Nanobody replacements at a charged helical site on a bacterial killer protein

This site on the bacterial plasmid maintenance system killer protein presents acidic, basic and nonpolar side chains close together on a largely helical surface. A binder has to cover that mixture while compensating for the water it strips from charged groups. All structures and binding effects described here come from a structure prediction model, not from experiments.

Target sequence: MTNFSVTLYVIRKGEEQELDKKYRDKRTEAFANGEFVSNFQGFSRQAEKRLEILEAATSKEILMMLPSNHFEALGGDRKSQYSIRINKQWRICFEWPDEEPKPFNIEITDYH

Starting nanobody: EVQLVESGGGVVQPGGSLRLSCAASGFVYGIITMYWYRQAAGIERELIASIGLSGRTRYVDSVKGRFTISRDNSENTMYLQMNSLRAEDTGLYYCAADALRLSGGRFTLYDYWGQGTLVTVSS

Here is the predicted structure of the unmutated complex.
Amino acid sequence: MTNFSVTLYVIRKGEEQELDKKYRDKRTEAFANGEFVSNFQGFSRQAEKRLEILEAATSKEILMMLPSNHFEALGGDRKSQYSIRINKQWRICFEWPDEEPKPFNIEITDYH
Amino acid sequence: EVQLVESGGGVVQPGGSLRLSCAASGFVYGIITMYWYRQAAGIERELIASIGLSGRTRYVDSVKGRFTISRDNSENTMYLQMNSLRAEDTGLYYCAADALRLSGGRFTLYDYWGQGTLVTVSS
Repeated sequence: MTNFSVTLYVIRKGEEQELDKKYRDKRTEAFANGEFVSNFQGFSRQAEKRLEILEAATSKEILMMLPSNHFEALGGDRKSQYSIRINKQWRICFEWPDEEPKPFNIEITDYH
Repeated sequence: EVQLVESGGGVVQPGGSLRLSCAASGFVYGIITMYWYRQAAGIERELIASIGLSGRTRYVDSVKGRFTISRDNSENTMYLQMNSLRAEDTGLYYCAADALRLSGGRFTLYDYWGQGTLVTVSS
């Protein structure tokens, strides 16, 4: 079955519209589509579990209610992003403005 | 408390098919991901397939194309359709699930395991 979980959102209200991707990079997208990603090999079950939790959540507050997520609002170069942890080294980072029903620009990344 | 009960195991000839079921019962806020594991004699338990609440599936290479995992969220039941069975598929097949419980305004994530159903592939 072709995986169609990557969505490019093109919303035209004016000429400055940007594409918002469900997944921020190709390796996260590949992993979410069930493909092998060598960088994630050692923690793939943990990553899958956290990705499912993130995508099932109806709000950021739901993520905060699960302490093992270690939900965090990020700063610096990642201002406007949040994270939940996969393990000590790897996180899922994402954007989720209050008016949006779902997270976007989801990224599995080394963040220690 | 959640209980997982597998069924559908049995004896089958090489090339045959079996369909395993895993029914979840008990009180829980939600079941996130469900899994099939198998364990052959003398070998560690091996994850062979998973299915998330979103419908996302994963398979190990040794079963890809032969086994199909599916899930009925309305009945909290998962299935494994096993086709083109081989002698090396013989083993105990376990259902597992990641489930959320809600207590005191907080979620806790729990692993639940079934007791296994035996699949024997022999002539």

Numbering runs sequentially along each chain and follows no antibody scheme. Target residues are labelled as such, and all others belong to the nanobody. Each step makes one replacement in the template, the best design so far, and is judged against it.

The first step is R106S in CDR3, where arginine only grazes target M65 and P67. The replacement is predicted to be harmless, but the template stays. Serine rests on target P67. Elsewhere, D98 and D111 gain salt bridges to target K49 while R58 loses some packing. The arginine appears dispensable.

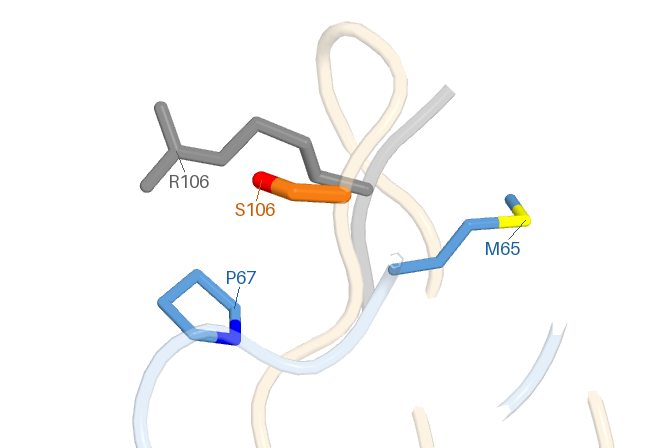
R106S beside target M65 and P67, with the old side chain gray, the new one orange and target residues blue. Here and below, any dashes link polar atoms that lie close in one sampled model; a bond that most other predictions lack is treated as absent in the text.

F107W enlarges a CDR3 ring that lies against target I62, M65 and L66, at a position whose backbone hydrogen-bonds to that of target M65. The variant is predicted to bind worse. Tryptophan keeps everything except the contact with target I62, suggesting that the larger ring fits this nonpolar patch less well.

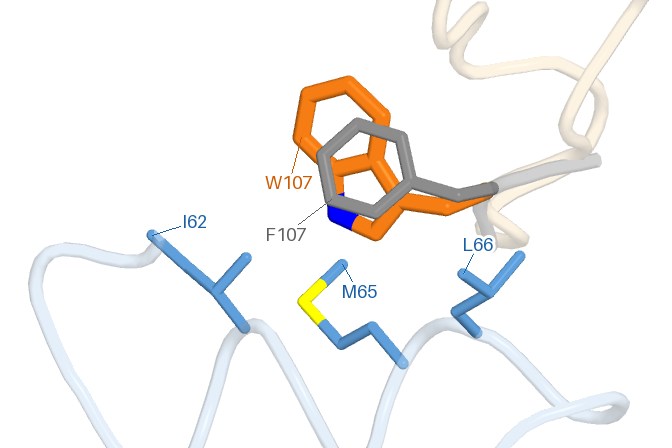
F107W with target I62, M65 and L66.

In CDR2, S54K replaces a serine that hydrogen-bonds to target E52 through both backbone and side chain. Predicted binding is about unchanged. Lysine loses both bonds and merely brushes target E55, while L109 gains contact with target I53. A positive charge near acidic residues may offset the loss.

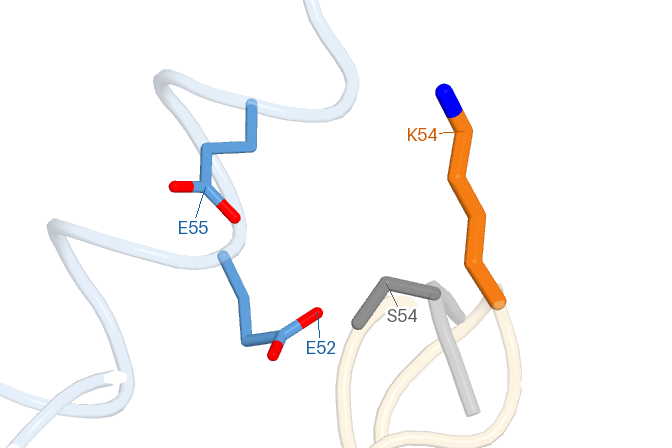
S54K with target E52 and E55.

D98Y puts an aromatic ring in place of a CDR3 aspartate that rests against target K49. It is far inferior by the score. Tyrosine still meets that lysine, but L109 moves from it to target L66, and R58 stops packing against target F31 and G34. The bulky ring probably disturbs the surrounding fit.

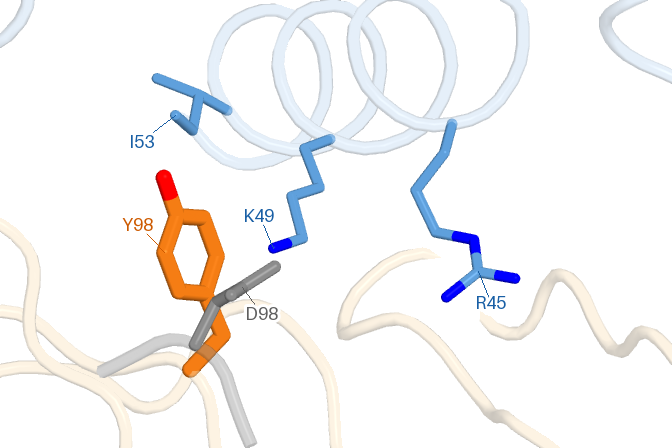
D98Y with target R45, K49 and I53.

R56E reverses a charge in CDR2. The arginine forms salt bridges with target E48, E52 and E55, hydrogen-bonds to target Y23 and the target A32 backbone, and packs against target A32 and L51. The replacement is predicted to be very harmful. No reliable binding arrangement emerges, plausibly because glutamate is repelled by the acidic cluster.

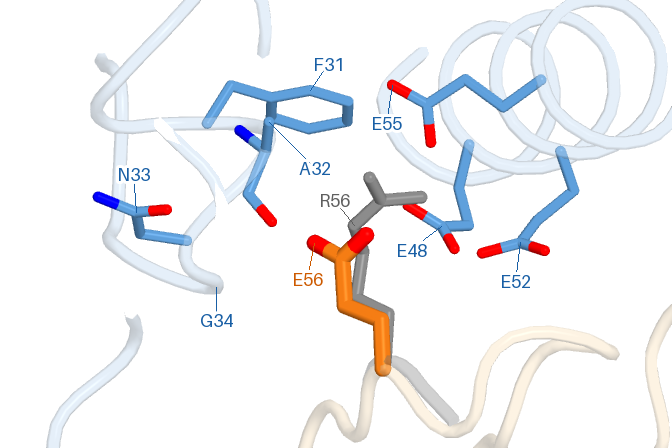
R56E laid onto the template's pose, near target A32, E48, E52 and E55.

R58N shortens another CDR2 arginine, which pairs with target E48, hydrogen-bonds to the target F31 backbone and lies against target F31, G34 and E48. This design is predicted to bind worse. Asparagine scarcely reaches target G34 and E48, and the nanobody shifts. New salt bridges from D98 and D111 to target K49 apparently cannot make up for arginine's reach and charge.

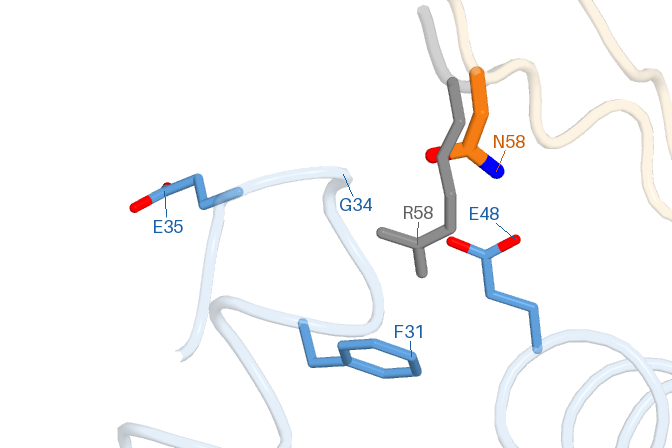
R58N with target F31, G34, E35 and E48.

R56D places a short acid where arginine bridges target E48, E52 and E55. By the score, the result is far inferior. The model cannot place the nanobody with confidence. Since acids of both lengths behave alike, charge reversal and loss of the arginine's bonds are the likely causes.

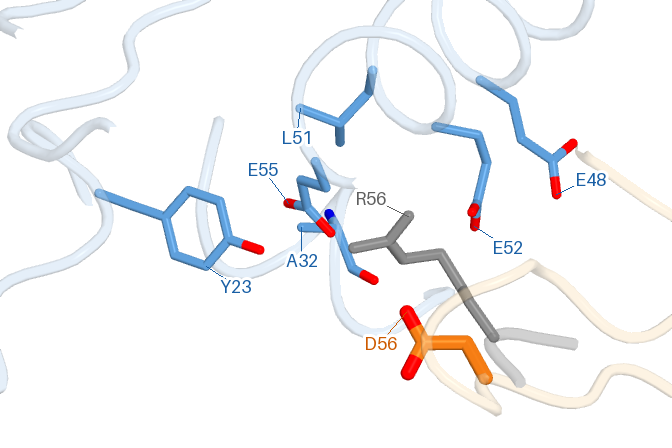
R56D with target Y23, A32, E48, L51, E52 and E55.

D98L swaps the aspartate beside target K49 for a nonpolar side chain. The predicted effect is neutral. Leucine keeps that contact, L109 trades target K49 for target I53 and L66, and framework Y37 loses its hydrogen bond to target R45. Charge seems optional here, so tyrosine's penalty more likely reflects size or shape.

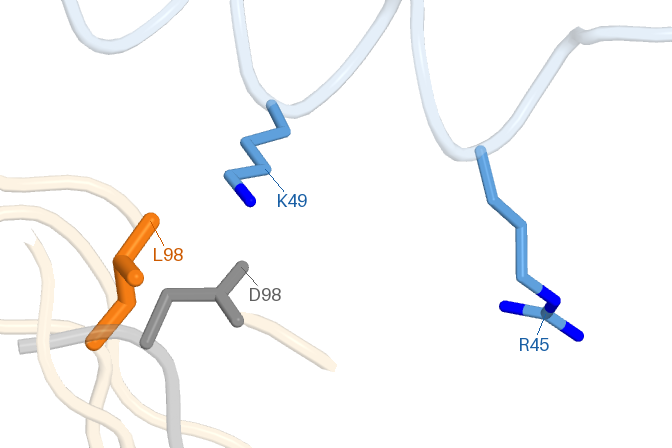
D98L with target R45 and K49.

S54T adds a methyl group to the serine that bonds twice to target E52. The variant is predicted to bind better and becomes the template. Threonine keeps both bonds and packs against target E52, E55 and A56, while D98 gains a salt bridge to target R45. The benefit probably comes from filling a little space while retaining the hydroxyl.

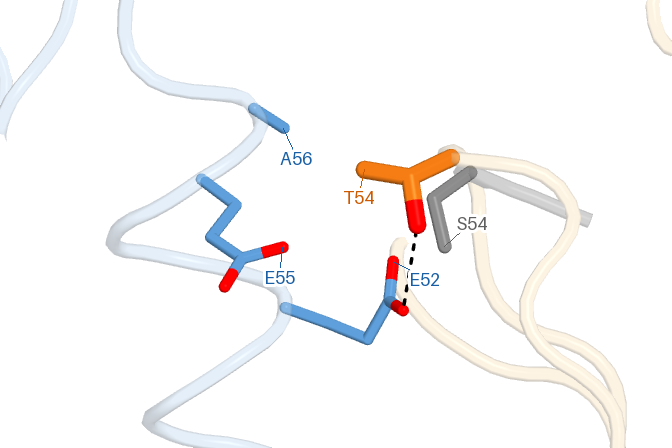
S54T with target E52, E55 and A56.

In CDR1, I32P replaces an isoleucine lying against target E52 and I53. Predicted binding is much worse, and no dependable pose is found. Proline removes the branched side chain and restricts the backbone, so lost packing, a distorted loop or both could be responsible.

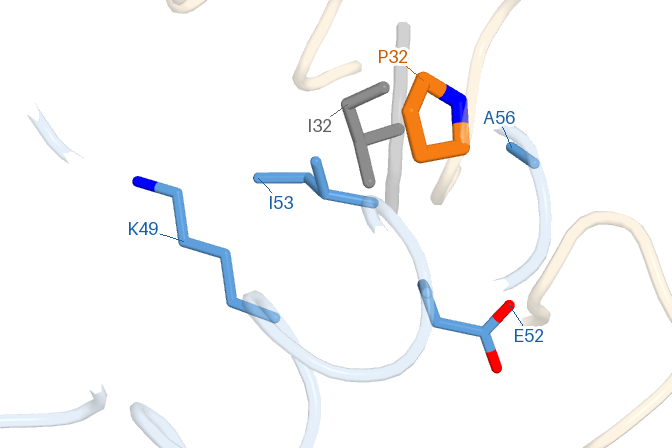
I32P with target K49, E52, I53 and A56.

L53I moves the branch point of a CDR2 residue whose backbone hydrogen-bonds to target E52. It is superior by the score and is carried forward. Isoleucine makes the same bond, so the contacts do not explain the gain.

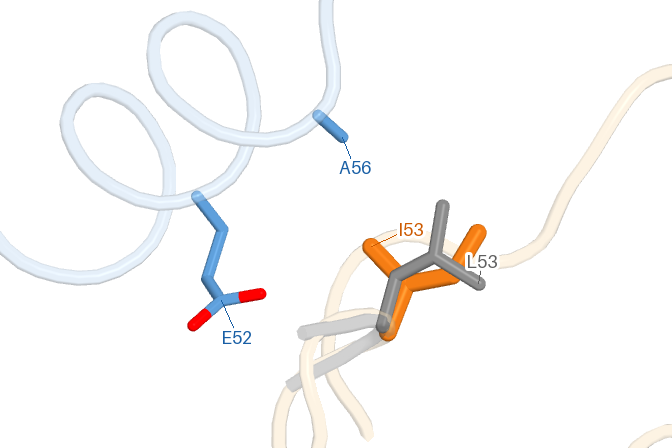
L53I with target E52 and A56.

D111Y changes a CDR3 aspartate in marginal contact with target R45. The replacement is predicted to be harmful. Tyrosine hydrogen-bonds to that arginine, but D98 loses its salt bridge to it, and S50 loses a hydrogen bond to target E48. The new bond seems a poor exchange for those interactions and the negative charge.

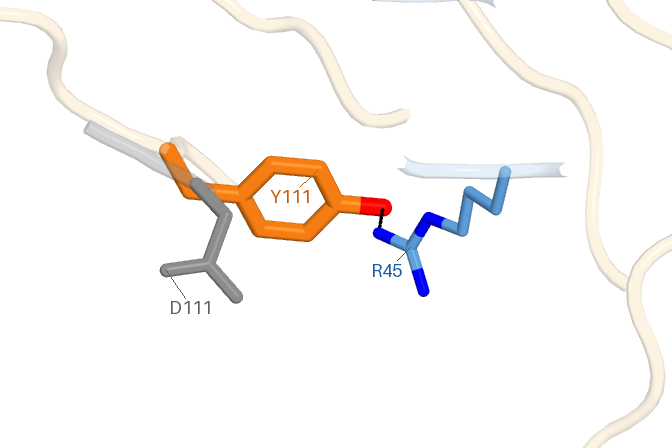
D111Y with target R45.

T33V exchanges a hydroxyl for a methyl group in CDR1, where threonine lightly touches target K49 and E52. This is predicted to be helpful, and the template takes it on. Valine packs against target E48, K49 and E52, probably suiting the hydrocarbon stems of these charged residues. Y35 gains a hydrogen bond and D111 a salt bridge to target R45, although R58 loses a bond to the target E35 backbone.

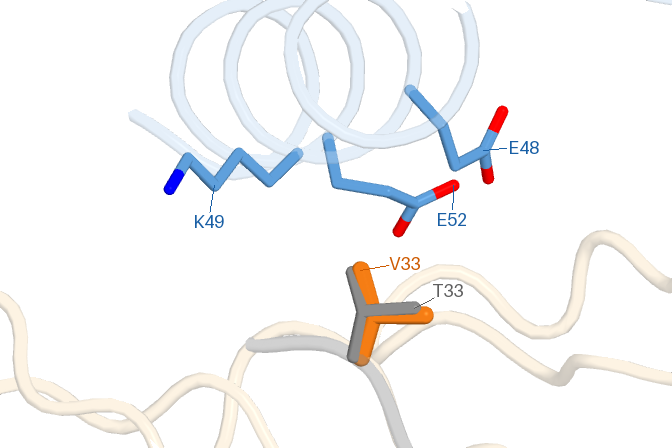
T33V with target E48, K49 and E52.

T54W brings a large ring to the CDR2 position where threonine bonds twice to target E52 and lies against target E52 and E55. The design is predicted to bind worse. Tryptophan gives up those contacts and rests on target A56 instead. Unlike lysine earlier, it offers no positive charge that might compensate for the missing bonds.

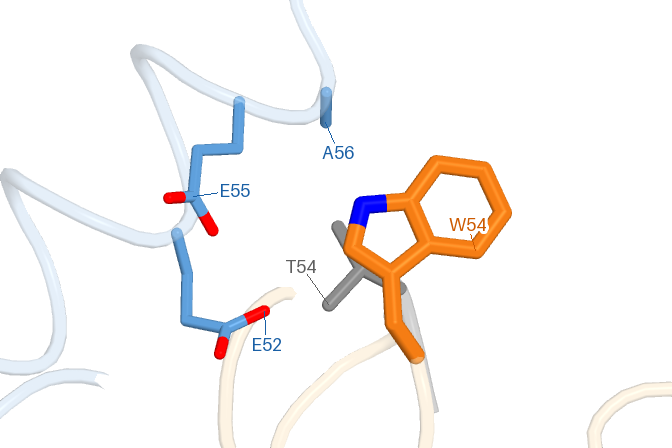
T54W with target E52, E55 and A56.

L109E introduces an acid where a CDR3 leucine contacts target K49, I53 and L66. The variant is about level with the template by the score. Glutamate pairs with target K49 and R50, hydrogen-bonds to target S68 and still meets target L66. However, V33 loses contact with target K49, and D111 its bridge to target R45. These losses and the cost of dehydrating a charge may cancel the gains.

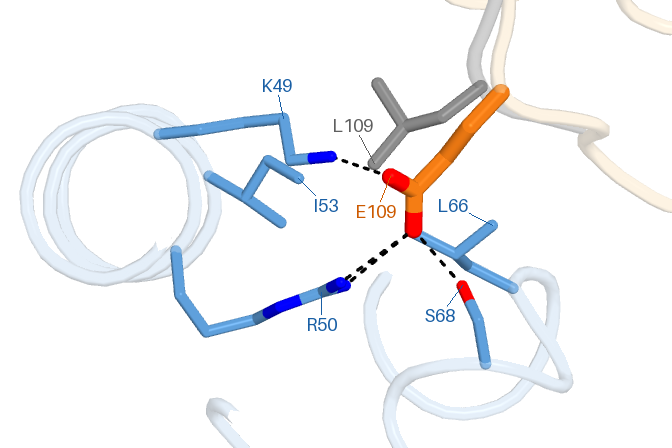
L109E with target K49, R50, I53, L66 and S68.

R106W puts a large ring in place of the arginine, which now rests on target P67. Predicted binding hardly moves. Tryptophan covers target M65 as well, but as with serine, side-chain identity seems to matter little here.

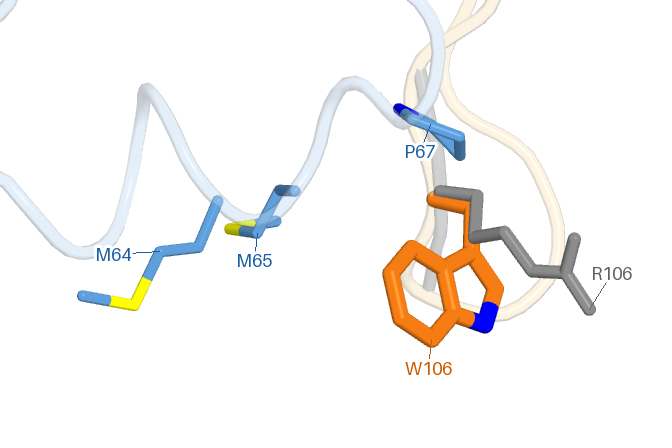
R106W with target M64, M65 and P67.

A96D adds a charge at a CDR3 alanine just within reach of target R45. It is predicted to be harmless, without benefit. Aspartate forms a salt bridge to that arginine, perhaps redundantly, since D98 and D111 already pair with it.

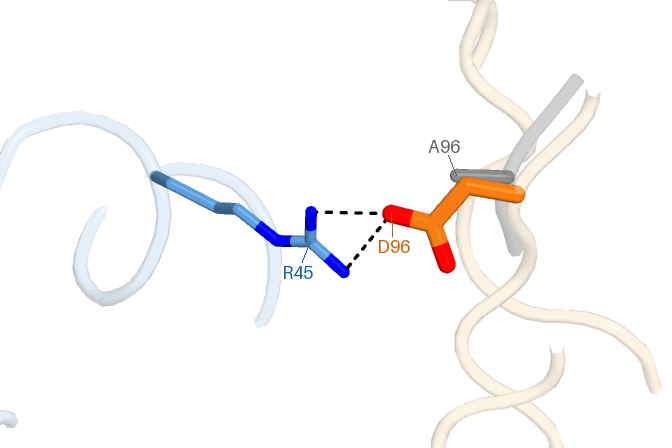
A96D with target R45.

T108I makes a CDR3 residue that skims target L66 more hydrophobic. The two designs are comparable by the score. Isoleucine makes the same glancing contact, so it presumably buries little extra surface.

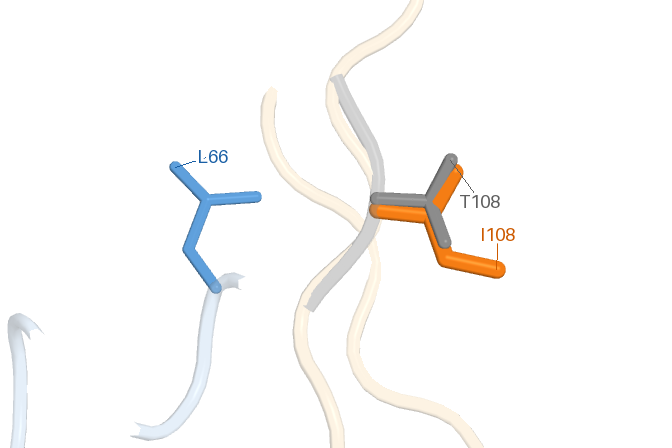
T108I with target L66.

L100I reshapes a CDR3 leucine that sits against target L66. The variant is predicted to bind about as well, and the template stays. Isoleucine has no consistent contact with the target, which suggests that the leucine's contact contributes little.

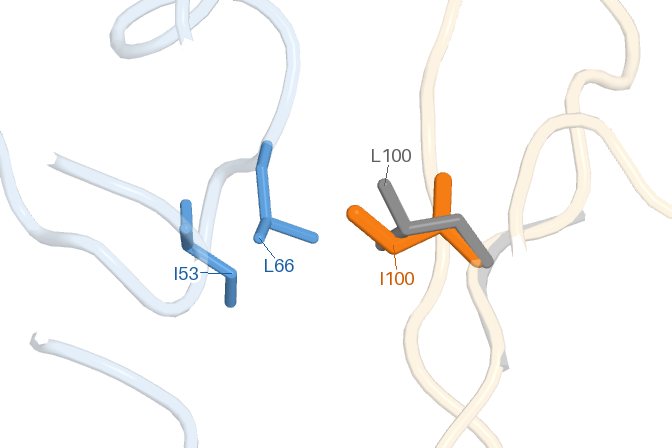
L100I with target I53 and L66.

The best design overall carries T33V + L53I + S54T. It is far superior to the starting nanobody by the score, and its interface is predicted with confidence.

Final nanobody: EVQLVESGGGVVQPGGSLRLSCAASGFVYGIIVMYWYRQAAGIERELIASIGITGRTRYVDSVKGRFTISRDNSENTMYLQMNSLRAEDTGLYYCAADALRLSGGRFTLYDYWGQGTLVTVSS

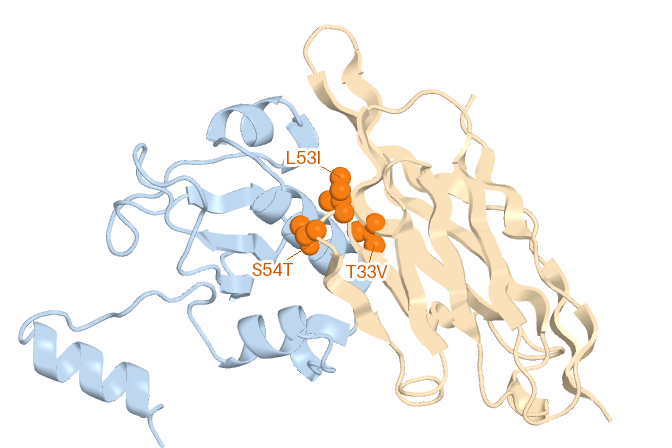
The final complex, with the target pale blue, the nanobody pale orange and the side chains of T33V + L53I + S54T as orange spheres.

The predictions favor a binder that meets the target's acidic cluster of E48, E52 and E55 with arginines at positions 56 and 58. Nearby, they favor compact branched side chains: isoleucine at 32 and 53, valine at 33, and threonine at 54, which combines packing with hydrogen bonds to target E52. Phenylalanine at 107 suits the nonpolar patch of target I62, M65 and L66, while Y35, Y37, D98 and D111 engage target R45. Positions 96, 100, 106, 108 and 109 tolerate the replacements tried, but extra salt bridges or packing there bring no predicted gain. The changes to avoid, by these predictions, are an acid at 56, a shorter neutral side chain at 58, proline at 32, tyrosine at 98 or 111, and tryptophan at 54 or 107.